The target is an F-box domain-containing protein from Mesangiospermae, possibly a single domain of it.

Target sequence: MGASLSSQTEGTNRTGMRPGLGDIPEGCLACVFMNLTPPEICNLARLNRAFRGAASSDSIWVKKLPTNYQDLLNLLPPERYQNMSKKDIFALLSRPVPFDDGYKEVWLDRVTGRVCMAISAKGMAITGIDDRRYWNRVSTEESRFDINIITFRC

Starting minibinder sequence: SHPPVNMRVVFMQLDDETLRVTATVNGVPATIIMPADEILVIDVKISKKGDVKIKLKAKPKGEQ

Modelled complex:
């Protein structure tokens, strides 16, 4: 770990750079990064090669993934994610993954790693919008997201 | 005739017990924070002019 590399990045003190981070062995950097958010890790990875190497560690990124991230991967063909590092899996799942014929998407929030899901209905025709005889509620059976959606019909 | 309806509902898990839910209907948003183990009810009224009113509420499972 070269102190001169840390000195070359001294002008980035707005990033919250701690004194002495350049003195930490690379394996210990993983422990420090485990407590940071994904954007914080990525910002520090820009500062030098040792930080960049530690910031790619599977031990860090497995902690950023939700416990059941495999269920999200199962929505994709296995060839899309086989042999990926956990960091690359996090990046893959941070983009919306469509399912249920495209009516639903699931992704990880890039800042928090929290699971997000969207349900979309496009181009519905509405008749008698002020007359409740013409519209019904729709439930989803998602184990984590129970909803009733009021759907208008012709 | 009435204009087409585009609806998108985004759920974000804030913690083990709590969701933030944003429903957008024809570009008009509404947001609620609700228990994760309850049912989201979305009541949407759209005028002939296209004005959108959205009411969101949570109800315990098994109740209406």
């Amino acid at each position: 770990m070269g102190a001169s590399l840390s000195s070359q990045t001294e002008g980035t003190n707005r990033t919250g750079m701690r004194p002495g981070l350049g003195d930490i062995p690379e394996g210990c950097l993983a422990c420090v990064f485990m407590n940071l958010t994904p954007p914080e890790i990525c910002n520090l990875a820009r500062l030098n090669r040792a930080f960049r190497g530690a910031a790619s560690s599977d031990s860090i990124w497995v902690k950023k993934l939700p416990t059941n991230y495999q269920d999200l991967l199962n929505l994709l063909p296995p060839e899309r994610y086989q042999n990926m590092s956990k960091k690359d899996i996090f990046a893959l799942l941070s983009r919306p993954v469509p399912f249920d014929d495209g009516y639903k998407e699931v992704w990880l929030d890039r800042v928090t790693g929290r699971v997000c899901m969207a349900i979309s209905a496009k181009g519905m025709a509405i008749t008698g919008i002020d007359d409740r005889r013409y519209w019904n509620r729709v439930s989803t059976e998602e184990s984590r997201f129970d909803i009733n959606i009021i759907t208008f019909r012709c | 005739s009435h204009p087409p309806v585009n609806m998108r509902v985004v759920f974000m898990q804030l913690d083990d017990e709590t969701l933030r839910v944003t429903a957008t209907v024809n570009g008009v948003p509404a947001t609620i924070i609700m228990p994760a183990d309850e049912i989201l009810v979305i009541d949407v009224k759209i005028s002939k002019k296209g004005d959108v009113k959205i009411k969101l509420k949570a109800k315990p499972k098994g109740e209406q």

All structures and outcomes here were computed, and no affinity was measured.

The first variant carried P3A and V41K. Binder P3 had grazed target M124, and binder V41 had no stable contact. Predicted verdict: a loss against the starting design. The variant could not be placed reliably on the target, and the sparse original contacts did not explain why.

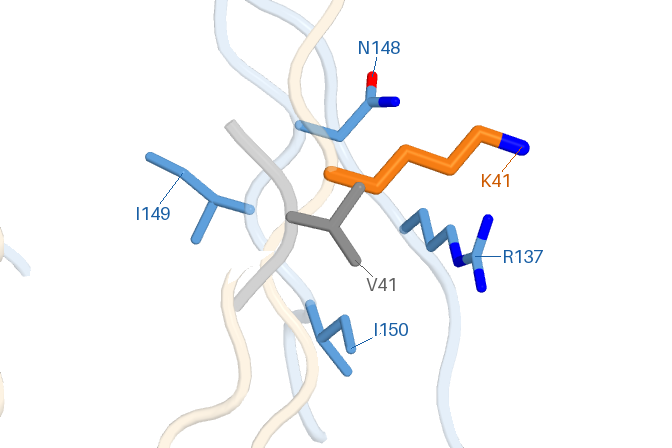
V41K overlaid on the earlier pose near target R137 and N148–I150, with the old side chain gray, the new one orange and target residues blue. Each close-up shows one of several predicted models, with close polar atoms joined by dashes; only those that persist from model to model count as bonds in the text.

V5T, N6T and R8V changed the binder's first strand. V5 had packed against target M124 and I126, N6 had hydrogen-bonded to the target's G123 backbone, and R8 had salt-bridged target E105. For predicted binding, the combination was harmful. No dependable pose emerged; losing the arginine's charge and making position 5 more polar may both have contributed.

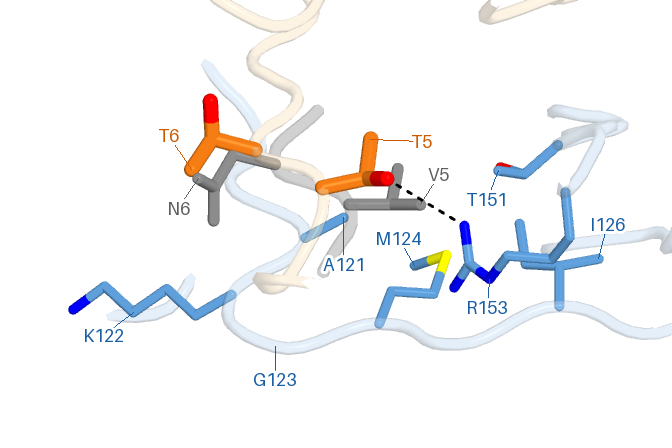
V5T and N6T near target A121–M124 and I126.

V5L and M7R replaced binder residues whose backbones had paired with the target, V5 with G123 and M124, and M7 with A121. Our model suggested that they greatly hindered recognition. The pose was uncertain, and arginine may have put a charge into hydrophobic surroundings.

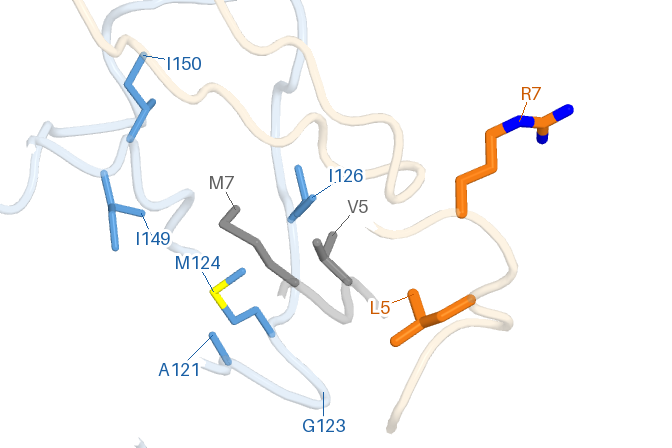
M7R and V5L overlaid on the earlier pose near target A121, M124, I126 and I150.

N6D came with A36K. Binder N6 had hydrogen-bonded to the target's G123 backbone, and A36, in a loop, had brushed target R144. Annotation for the binder: predicted to bind better, so this variant became the running best. D6 kept the hydrogen bond and gained contact with target K122, while K36 lightly touched target D146. Each new charge lay near an opposite one, a plausible benefit, though neither mutation was tried alone.

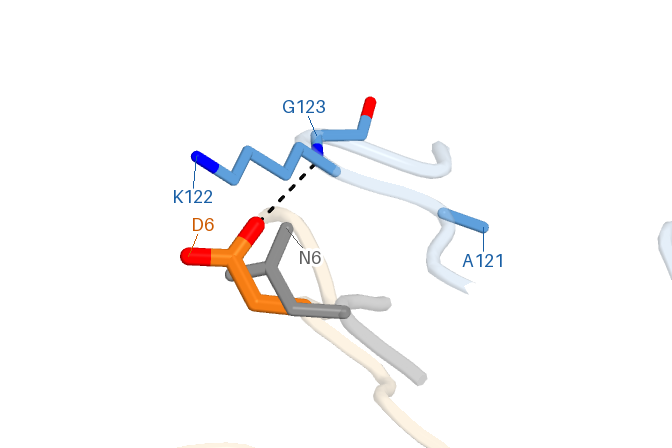
N6D beside target A121, K122 and G123.

V9M, I39F and L40Y enlarged three strand residues. Binder V9 had paired with the target's I119 backbone, while I39 and L40 had skimmed target I149, L40 also reaching I150 and T151. Against the running best, predicted binding was judged far worse. M9 kept its pairing, but neither aromatic found a lasting contact. The binder shifted and lost packing on target M124 and M117, perhaps because the added bulk did not fit.

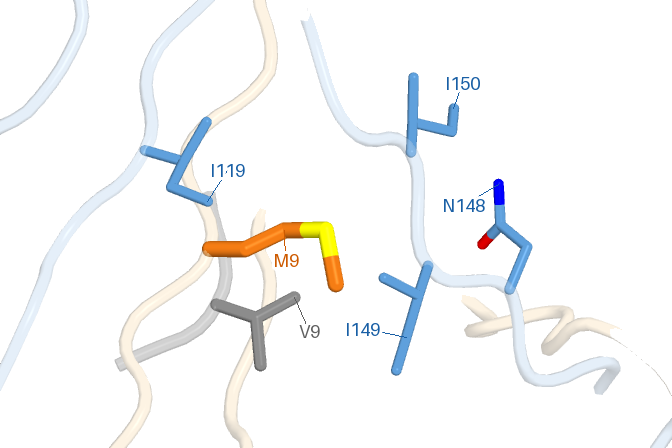
V9M near target I119 and N148–I150.

P4H and V5I were tried together. Binder P4 had rested on target G123, and V5 on target M124 and I126. Predicted verdict: a loss. In a shifted pose, H4 hydrogen-bonded to the target's G123 backbone, and I5 traded target I126 for I147. Packing was also gained elsewhere, so the contacts did not account for the result.

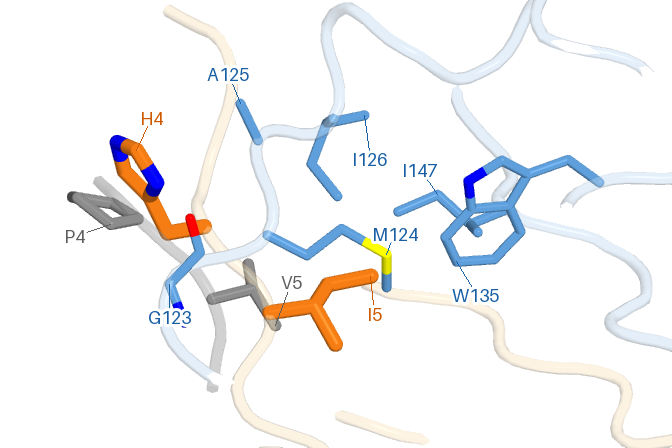
V5I and P4H near target G123–I126 and I147.

The next variant combined D6S, L19V and E38V. Binder D6 had contacted target K122 and G123, L19 had packed on target I147, and E38 had no regular partner. For predicted binding, the set was very harmful. S6 lost its contacts, and both new valines only grazed the target. The binder moved and its V5 unpaired from target G123 and M124, suggesting that D6 had helped secure this end of the strand.

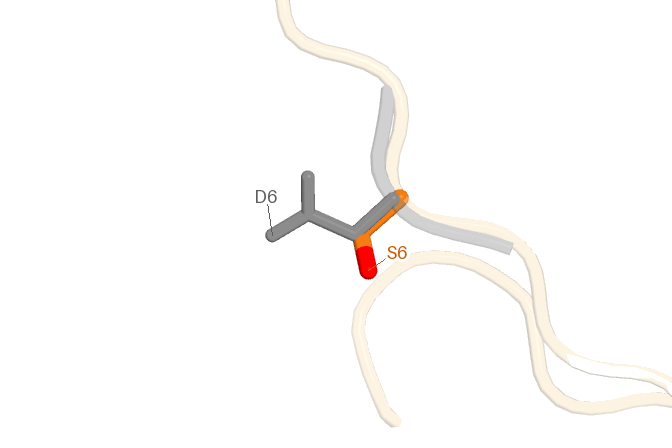
D6S with the old binder overlaid on the new pose, and no target residue near enough to draw.

Q13D and L19I followed. Binder Q13 had paired with the target's V115 backbone, and L19 had leaned on target I147. Our model suggested little effect on recognition, and the running best stayed. In a shifted pose, D13 kept the pairing and touched target R114, while I19 packed on target F145. Preserving the backbone bond and swapping one hydrophobic contact for another probably left the balance even.

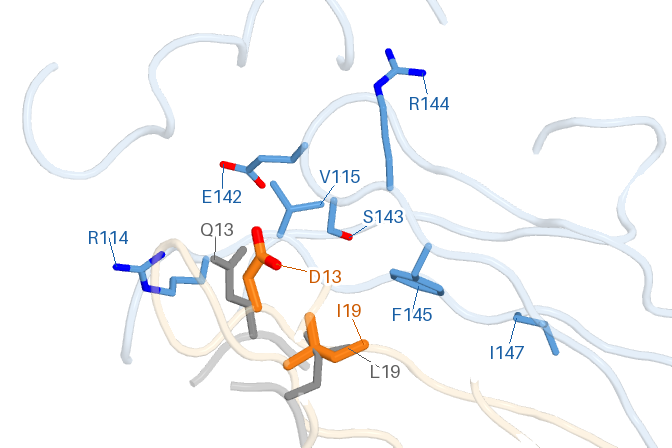
Q13D and L19I near target R114, V115, F145 and I147.

R8T, V10K and I42K altered two binder strands. R8 had bonded to target E105 and S120, V10 had packed on target W107, and I42 on target I150 and F152. Annotation for the binder: expected to bind far worse. No reliable complex was obtained, plausibly because a salt bridge was removed while two hydrophobic contacts were given charges.

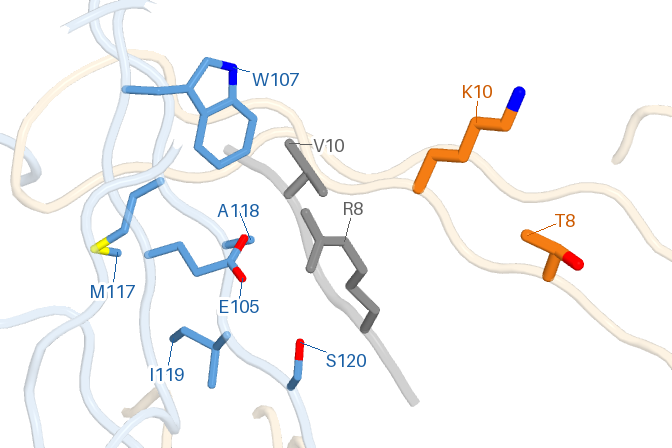
R8T and V10K overlaid on the earlier pose near target E105, W107 and S120.

D6H was paired with E38A. Binder D6 had engaged target K122 and G123, whereas E38 had no consistent contact. Compared with the running best, predicted binding was judged far worse. H6 held no contact, and A38 just reached target I149. The pose moved and binder V5 again unpaired from target G123 and M124. This echoed the D6S variant and pointed to the aspartate, although both variants also replaced binder E38.

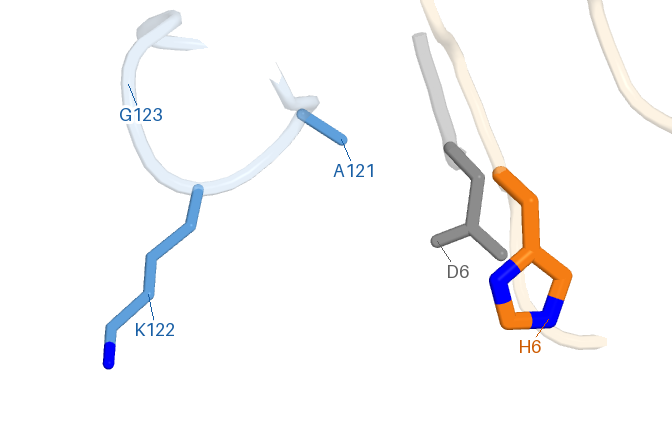
D6H near target A121, K122 and G123.

V9P and F11Y sat midway along the binder's first strand. V9 had paired with target I119; F11 had paired with target M117 and packed on M117 and I119. Predicted verdict: a large loss. The binding mode was unresolved. Proline lacks the backbone NH used in strand pairing, and tyrosine's hydroxyl may have suited the hydrophobic patch poorly.

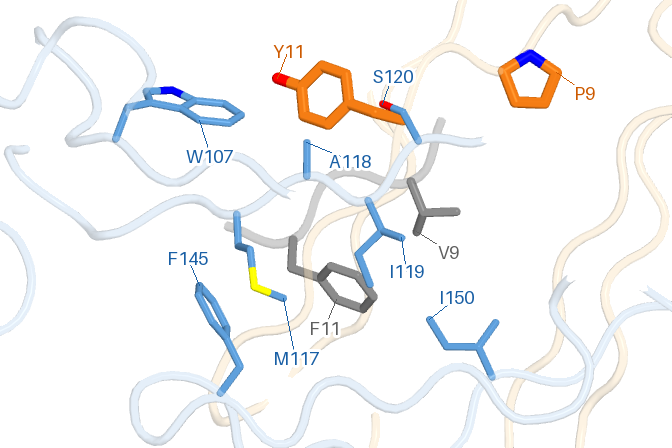
F11Y and V9P overlaid on the earlier pose near target M117, I119 and F145.

D43E came with Q64H. Binder D43 had lightly touched target R153, and the terminal Q64 had no persistent contact. For predicted binding, the pair was harmful. H64 remained unengaged, E43 packed on target I149, and binder I42 gained a backbone bond to target I150. The binder's fourth strand had apparently slid into a less favorable alignment.

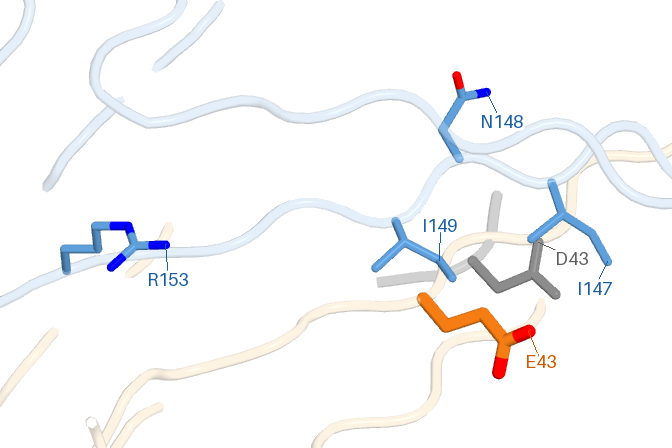
D43E near target I147–I149 and R153.

R8K and D43Y changed two charged binder residues. R8 had bonded to target E105 and S120, and D43 had grazed target R153. Our model suggested that they hindered recognition. K8 kept the salt bridge and packed on target A118 but lost the S120 hydrogen bond, while Y43 found no stable partner. Lysine may have replaced arginine's branched hydrogen-bonding group only partly, though removing the acid could also have mattered.

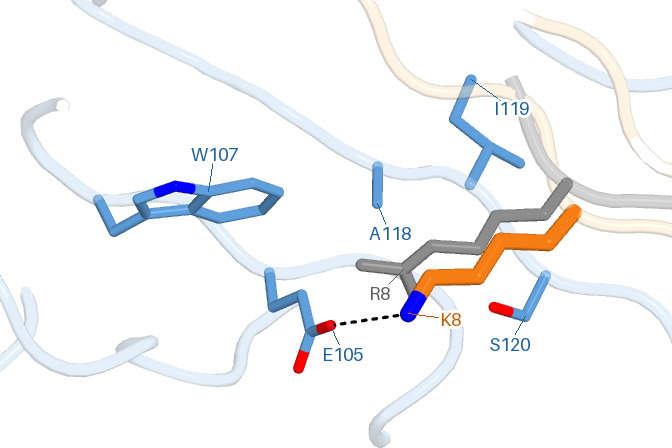
R8K near target E105, A118 and S120.

P3H, V5I and V41I came next. Binder P3 had brushed target M124, V5 had packed on target M124 and I126, and V41 had skimmed target T151. Annotation for the binder: predicted to bind better, making this the new running best. H3 and I5 kept their predecessors' contacts, and I41 packed on target R153. The pose shifted, costing packing on target G123 and D109, but binder Q13 packed on target R114 and V115, and binder D16 salt-bridged R114. These additions may explain the gain. V5I had also appeared in a losing variant, so its own contribution remained unclear.

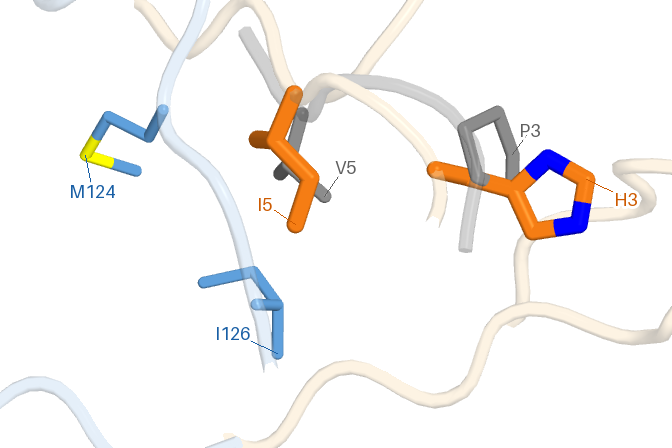
V5I and P3H near target M124 and I126.

F11R and K45L were then applied. Binder F11 had nestled among target M117, I119, I147 and I150, while K45 had no steady partner. Against the running best, predicted binding was judged far worse. No trustworthy pose was found. Together with the F11Y variant, this suggested that the patch disfavored polar groups.

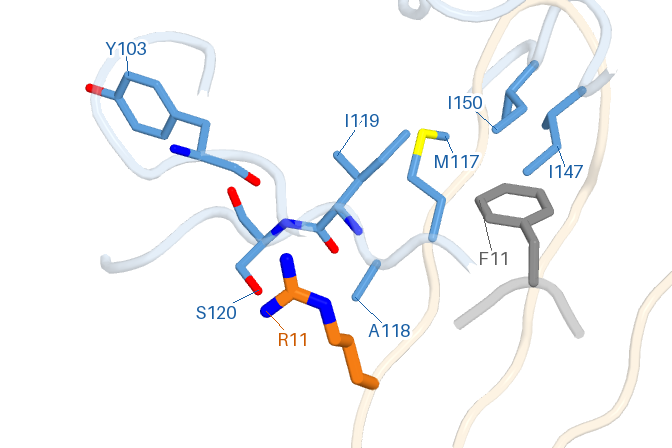
F11R overlaid on the earlier pose near target M117, I119, I147 and I150.

R8M was combined with I42W. Binder R8 had bonded to target E105 and S120; I42 had paired with target T151 and R153 and packed on F152. Predicted verdict: a large loss. The model could not settle on a pose. Methionine cannot form the salt bridge, and tryptophan may have crowded the strand pairing.

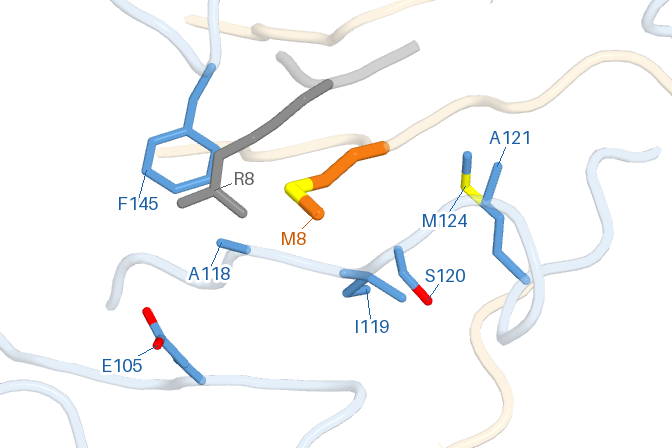
R8M near target E105, A118 and S120.

D15W and D16E changed neighboring binder acids. D15 had grazed target R114, and D16 had salt-bridged it. For predicted binding, the pair was very harmful. Placement was again uncertain. Exchanging one charge for a bulky ring and lengthening the other side chain may have disrupted the fit around the arginine.

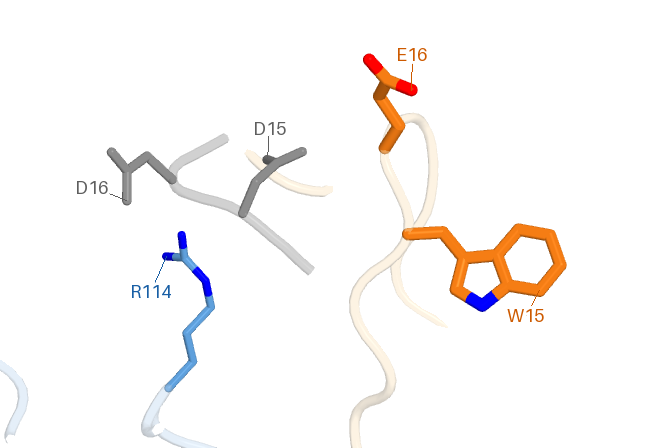
D16E and D15W overlaid on the earlier pose near target R114.

The best design overall carried P3H, V5I, N6D, A36K and V41I. It had a confidently modelled interface and was predicted to bind far better than the start.

Final sequence: SHHPIDMRVVFMQLDDETLRVTATVNGVPATIIMPKDEILIIDVKISKKGDVKIKLKAKPKGEQ

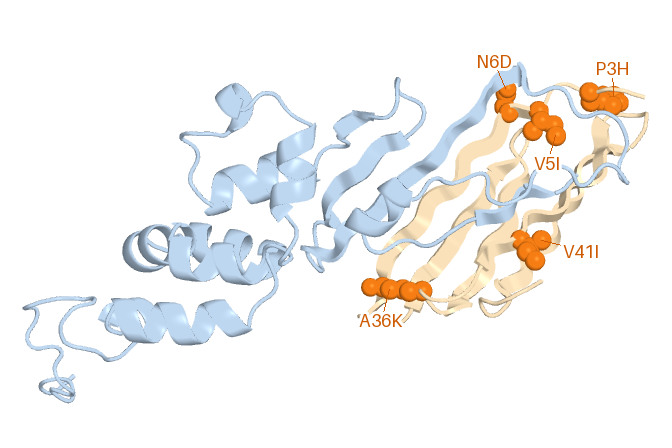
The final complex, with the target pale blue, the binder pale orange and the mutated side chains as orange spheres.

The predictions favored a binder that paired with two target strands: binder residues 5–13 along target V115–M124, and binder residues 40–44 along target T151–R153. Hydrophobic side chains supported this pairing, with valine or isoleucine at binder position 5 on target M124 and I126, M7 on target M124 and F152, V10 on target W107, F11 on the patch around target M117 and I119, and I42 on target F152.

Complementary charges completed the modelled interface: binder R8 with target E105, D6 beside target K122, D16 with target R114, K36 with target D146, and D43 with target R153.

The predictions disfavored variants that replaced binder R8 or D6, put proline in the paired strand, placed polar or charged groups at hydrophobic contacts, or added large aromatics to the fourth strand. Every variant carried several mutations, so these preferences for individual positions remain inferences.